A nanobody against a membrane protein from Nostocales

Target, a membrane protein from Nostocales, possibly one domain of it: METQGSSSSKPLIAPGIFLGVGFSGFFDGIVLHQILQWHHMLSNVKPLFTVANIDLNTVWDGLFHAFDFVMTFTGVILLWRAGERDDVIWAPNTFFGSMLIGAGMFDVIEGIIDHQILGIHHVKSGPNQLAWDLGFLAFGATLIIIGRVIQTKEKKS

Starting nanobody, numbered sequentially along the chain: QVKLEESGGGSVQAGGSLRLSCAASGHIFFAAQLGWFRQVPGKEREGVARIIRLGGITWYADSVRDRFTISQDNAKNTVYLQMNSLKLEDTAIYYCTLLQQGLGFFPGYLLVWGQGTQVTVSS

Computed backbone of the complex, before any changes:
Amino acid sequence: METQGSSSSKPLIAPGIFLGVGFSGFFDGIVLHQILQWHHMLSNVKPLFTVANIDLNTVWDGLFHAFDFVMTFTGVILLWRAGERDDVIWAPNTFFGSMLIGAGMFDVIEGIIDHQILGIHHVKSGPNQLAWDLGFLAFGATLIIIGRVIQTKEKKS
Amino acid sequence: QVKLEESGGGSVQAGGSLRLSCAASGHIFFAAQLGWFRQVPGKEREGVARIIRLGGITWYADSVRDRFTISQDNAKNTVYLQMNSLKLEDTAIYYCTLLQQGLGFFPGYLLVWGQGTQVTVSS
Repeated sequence: METQGSSSSKPLIAPGIFLGVGFSGFFDGIVLHQILQWHHMLSNVKPLFTVANIDLNTVWDGLFHAFDFVMTFTGVILLWRAGERDDVIWAPNTFFGSMLIGAGMFDVIEGIIDHQILGIHHVKSGPNQLAWDLGFLAFGATLIIIGRVIQTKEKKS
Repeated sequence: QVKLEESGGGSVQAGGSLRLSCAASGHIFFAAQLGWFRQVPGKEREGVARIIRLGGITWYADSVRDRFTISQDNAKNTVYLQMNSLKLEDTAIYYCTLLQQGLGFFPGYLLVWGQGTQVTVSS
């Protein structure tokens, strides 16, 4: 019989976070960039008023989806590896709480870097642009808080 | 196959107005962008205005902001460009465009051009 130091649900955290980042990134890329078309990756600094800028935004939107794919794929691999271990507690609240944290981290980090620091795009350009950017950050922070609450509930039970 | 047919071009004195129309035929993706580019001889084509069919969001080049208005009638698959306070610098060939971007993981786009309509602004 193998003696292990302690069983834990902690190995579910990383796969949750990567999947959360990947799914949130795909939502942003598919819904906001492609369906609603509120913005594109570089749309603030390279507006779609030349063919060259249309090409450039198309390439960078595609690279963004490649990033989302890598994050999601990494999350799947890490979850598979956690499933191969005998010392992992399969706690749904740890996993899904971590997914919410990952999604919220994506929103906050991307929102701060891309919208406020680099200025390469915004949530929705035009009137009330700042309000949409701040709302996006608030939504992301809320996801992180809810994810932490969900994780805490599992520890108490 | 989408085809774009412009109308409404012509000559006008500076300060005047013109209204361009573009009728699209064929199947048009509900989230496609319709818009207008223009070309002055010897220069590259430049975007003037565009409108997203879904939601009606508009963008304008800085050089035409507050003077030009783009609008759409989706029942007729038609987009309009109302050009007010025209300047000599607005003289160009105006092209209607349709931009349809890929969805999901597949990057890419289709950009369809009309034949163009001449707008000439004289002093």

All structures and effects described here were predicted by computation and judged at the interface, not measured.

In the R50S variant, the bond with the target was predicted to be about as strong as in the starting design, which remained the incumbent. The CDR2 arginine had rested against target L48 and F49, whereas serine made no lasting contact. That packing appeared to be dispensable.

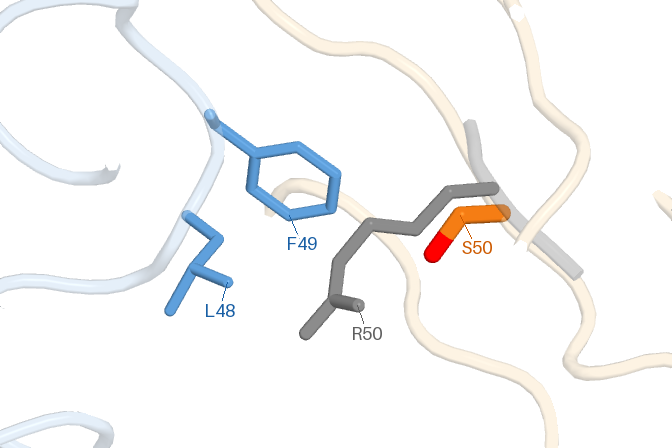
R50S near target L48 and F49, with the old side chain gray, the new one orange and target residues blue. The close-ups each come from a single predicted structure, whose polar contacts are dashed; the text counts only contacts that most of the models share.

The computed reading of Y109S was a probable loss in affinity. This CDR3 tyrosine had lain against I54, D55 and T58 of a target helix and hydrogen-bonded to D55. Serine reached only T58, and its hydrogen bond there seemingly could not replace the lost contacts.

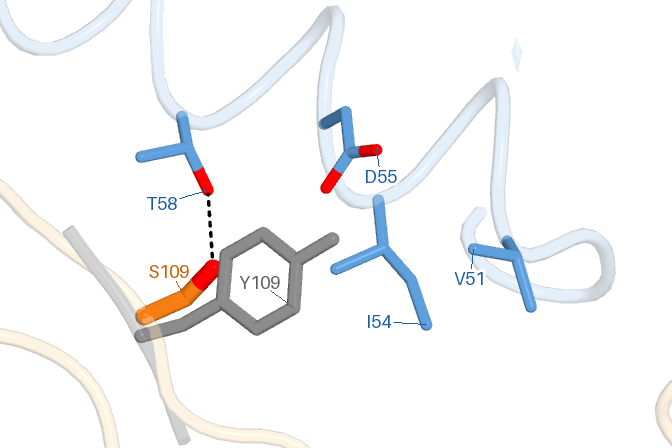
Y109S with target V51, I54, D55 and T58.

After L99Q and Y109F together, both in CDR3, the predicted affinity was lower. Glutamine still touched target I54, and phenylalanine kept the tyrosine's packing but had no hydroxyl to offer target D55. Either the missing hydrogen bond or a polar amide against isoleucine could have been responsible.

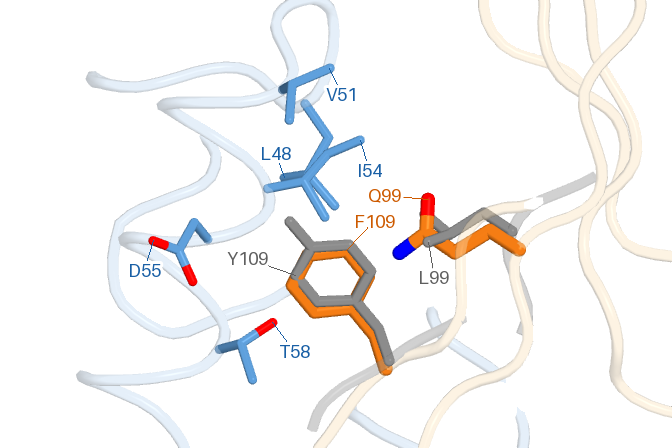
L99Q and Y109F with target L48, V51, I54, D55 and T58.

Modelled binding after R50K was tentatively unchanged. Lysine preserved the positive charge and the contact with target F49 but gave up L48. Like serine before it, it suggested that this CDR2 position did not require arginine.

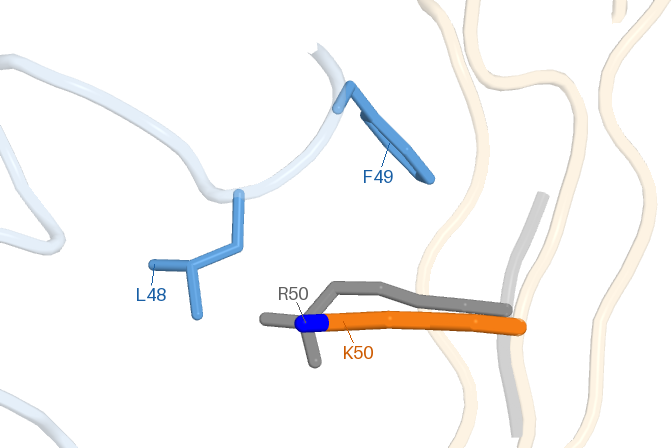
R50K with target L48 and F49.

In the variant combining I52L and L103I, the predicted bond with the target was stronger, and this design became the incumbent. In CDR2, L52 only grazed target L36 and Q37, where isoleucine had packed against Q37. In CDR3, I103 kept target Q34 and added I35, a suitably nonpolar partner. Binder R50 also gained a hydrogen bond to the backbone of target L48, while binder Q101 traded its bond to target H40 for packing on Q37. The step did not separate the two substitutions' contributions.

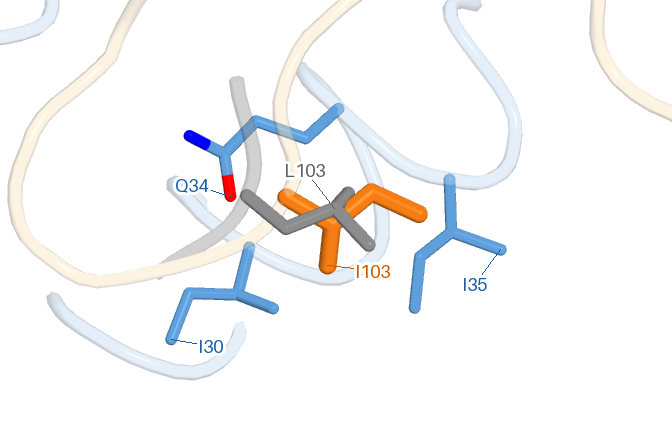
L103I with target I30, Q34 and I35.

For the CDR3 pair G102S and F105Y, the prediction was probably no real difference, and neither was kept. Serine preserved the backbone hydrogen bond to target Q34. Tyrosine retained the backbone bond to target H65 and the packing on F26, H65 and F69, adding A66 to no evident benefit.

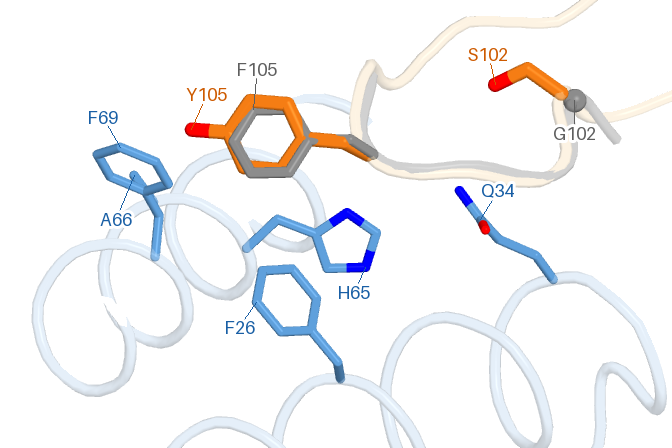
G102S and F105Y with target F26, Q34, H65, A66 and F69.

After Q33N, the computed affinity was about the same, and the incumbent stood. Although one methylene shorter, the new CDR1 side chain still hydrogen-bonded to target Q37. Either amide apparently served.

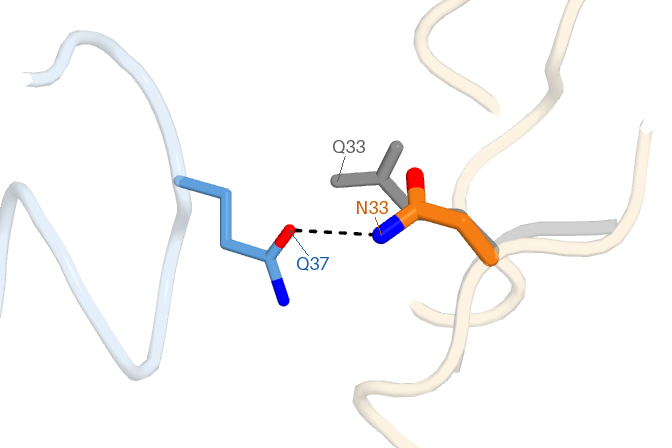
Q33N with target Q37.

Predicted binding after G104T was tentatively unchanged, so glycine stayed. The CDR3 backbone here had hydrogen-bonded to target Q34 and H65. With threonine only the Q34 bond remained, yet the loop seemed to accommodate the branched side chain.

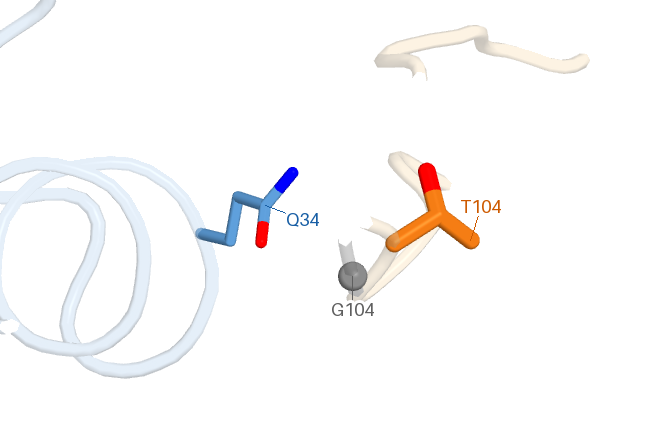
G104T with target Q34.

In the Y109L variant, the modelled bond with the target was weaker than in the incumbent. Leucine held on to target I54 but lost D55 and T58, including the hydrogen bond to D55. This single substitution suggested that nonpolar bulk alone was insufficient on a partly polar helix face.

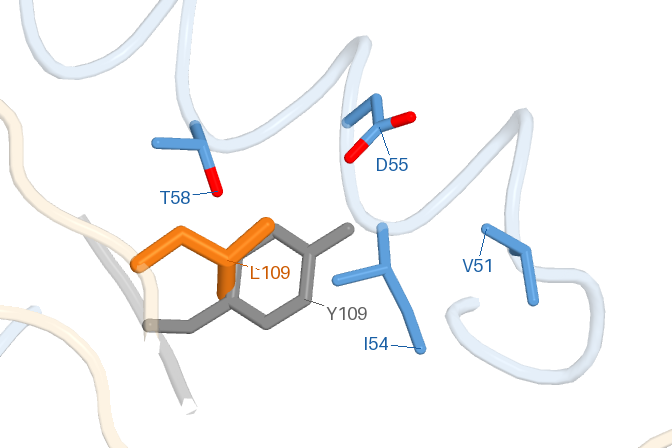
Y109L with target V51, I54, D55 and T58.

The computed reading of R50S combined with I103K was a probable large loss in affinity. No reliable pose emerged, so the new contacts could not be assessed. Since R50S had been tolerated earlier, suspicion fell on placing a charge where isoleucine had met target Q34 and I35. However, binder R50 had since acquired its bond to the target's L48 backbone, and the lysine was never tried alone.

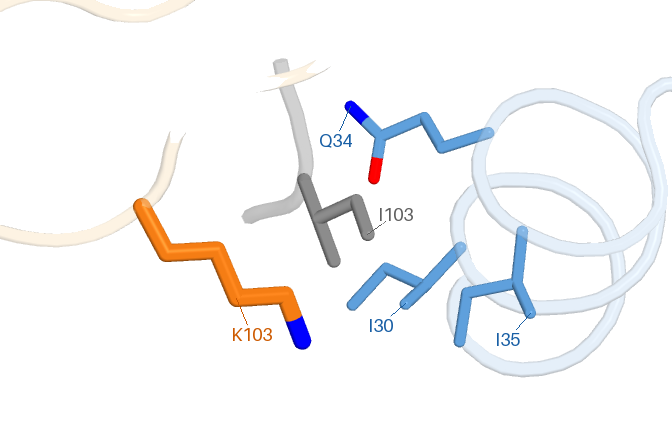
I103K laid onto the earlier design's pose, with target I30, Q34 and I35.

After I57G, the predicted affinity was about the same, and the substitution was not retained. This CDR2 isoleucine had only brushed target W38 and K124, so removing it plausibly sacrificed little. The hydrogen bond from binder R50 to target L48 also disappeared without evident cost.

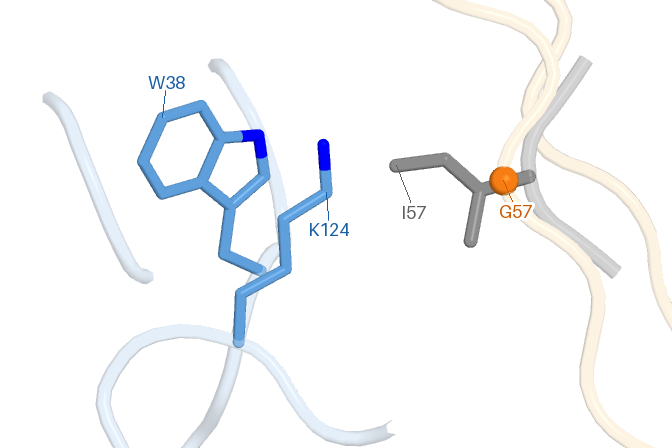
I57G with target W38 and K124.

Modelled binding after Q101Y was tentatively improved, and the variant became the incumbent. The CDR3 glutamine had packed against target Q37, whereas tyrosine covered both Q37 and H40. A broad aromatic ring may have fitted well against the flat amide and imidazole groups. Nearby, binder P107 took over packing on target H65 from binder F105, and binder I103 lost contact with target Q34.

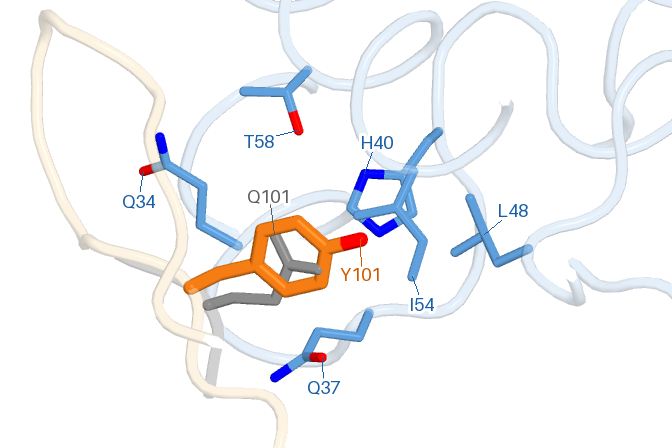
Q101Y with target Q34, Q37, H40, L48, I54 and T58.

In the variant carrying G104S and Y109K, the predicted bond with the target was weaker. Serine kept both backbone hydrogen bonds, to target Q34 and H65. Lysine touched target I54 and formed a salt bridge with D55, but lost the tyrosine's packing on D55 and T58. Given the earlier tolerance of threonine at 104, lysine was the likelier cause, implying that a complementary charge could not stand in for the ring.

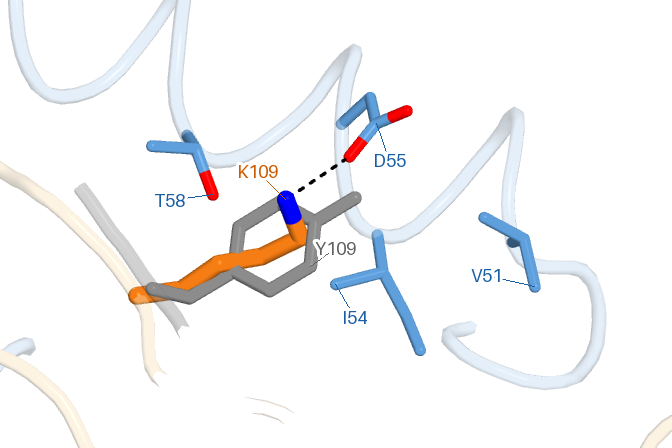
Y109K with target V51, I54, D55 and T58.

For Y101K, the prediction was a probable loss in affinity. Lysine still lay against target Q37 and H40 and even added a hydrogen bond to T58, so the contacts alone did not explain the result. A flexible, charged chain may have fitted this site less well than a rigid ring.

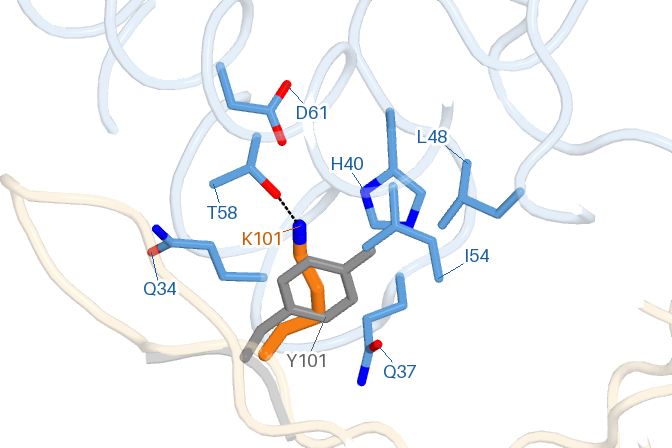
Y101K with target Q34, Q37, H40, L48, I54, T58 and D61.

After I103H and Y109M together, the computed affinity was much lower, and the nanobody shifted on the target. Histidine found no stable partner where isoleucine had touched target I35. Methionine left target I54 and D55 and lay against H40, N57 and T58, while binder G102 lost its backbone bond to target Q34. Disturbing two CDR3 contacts at once may have unseated the loop, though neither substitution could be blamed alone.

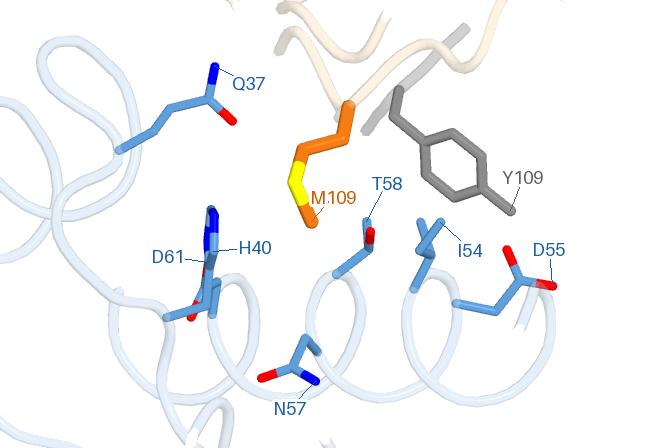
Y109M with target Q37, H40, I54, D55, N57, T58 and D61.

Predicted binding after F105L was tentatively unchanged, and phenylalanine stayed. Leucine reproduced both the packing on target F26 and the backbone hydrogen bond to H65. This CDR3 position therefore appeared not to need an aromatic ring.

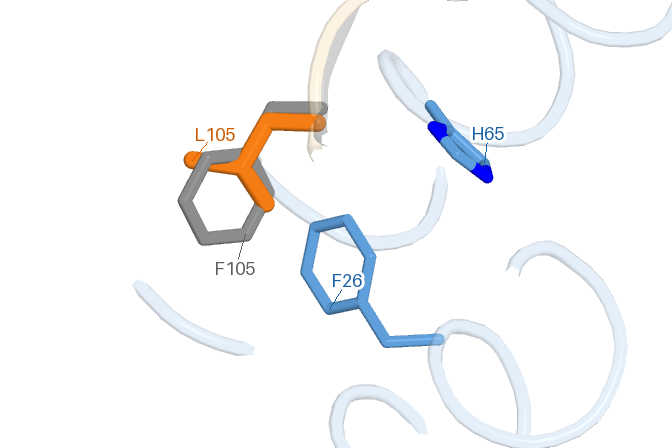
F105L with target F26 and H65.

In the Y101V variant, the modelled bond with the target was weaker than in the incumbent. Valine touched target Q34 and Q37 but did not reach H40. Together with the lysine result, this suggested that both the reach and the flat face of tyrosine mattered.

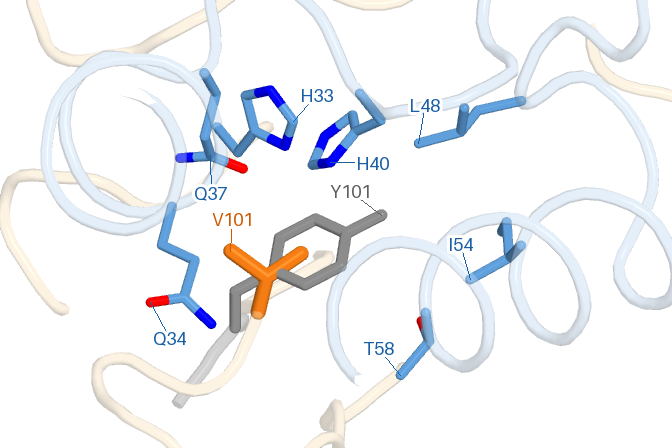
Y101V with target H33, Q34, Q37, H40, L48, I54 and T58.

The computed reading of Q33L was a probable loss in affinity. Leucine could not hydrogen-bond to target Q37 and made only glancing contact with it and L48. Since asparagine had kept that bond and been tolerated, a polar partner for Q37 was the likely requirement.

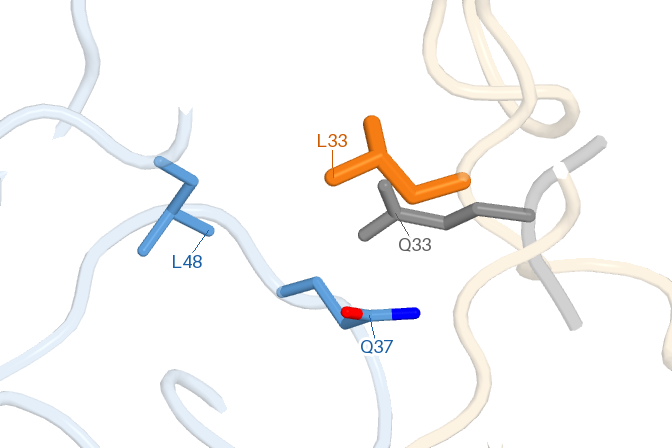
Q33L with target Q37 and L48.

The best design overall carried I52L, L103I and Q101Y. It was predicted to bind far better than the starting nanobody, with moderate confidence in the modelled interface.

Final nanobody: QVKLEESGGGSVQAGGSLRLSCAASGHIFFAAQLGWFRQVPGKEREGVARILRLGGITWYADSVRDRFTISQDNAKNTVYLQMNSLKLEDTAIYYCTLLQYGIGFFPGYLLVWGQGTQVTVSS

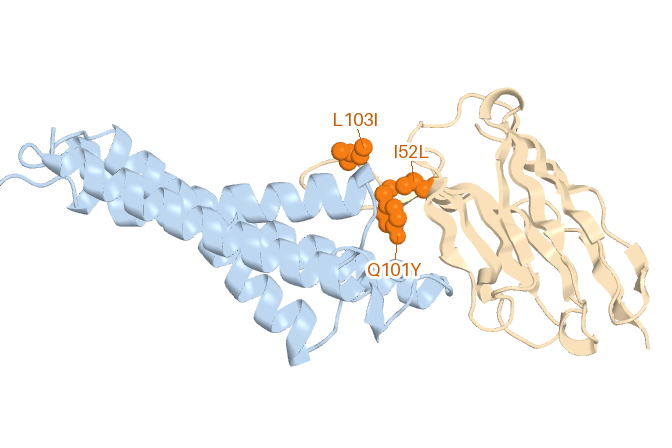
The final complex, with the target pale blue, the binder pale orange and the side chains changed from the start as orange spheres.

The predictions favored a binder anchored by two CDR3 tyrosines, Y109 lying along target I54, D55 and T58 with a hydrogen bond to D55, and Y101 covering target Q37 and H40. They also favored an amide at binder position 33 to bond with target Q37 and, less certainly, an aliphatic residue at 103 against target I35. The backbone of binder residues 102, 104 and 105 bonded to target Q34 and H65, while framework F37, G47 and W113 met target F49 to V51, although those framework positions were never varied.

Binder positions 50, 57, 102, 104 and 105 tolerated at least some change without predicted gain. The substitutions to avoid were those that replaced either tyrosine with a small, aliphatic or charged side chain, even one offering a new hydrogen bond or salt bridge, or that made position 33 nonpolar. Lysine and histidine at 103 also warranted caution, since each belonged to a pair with a large predicted loss.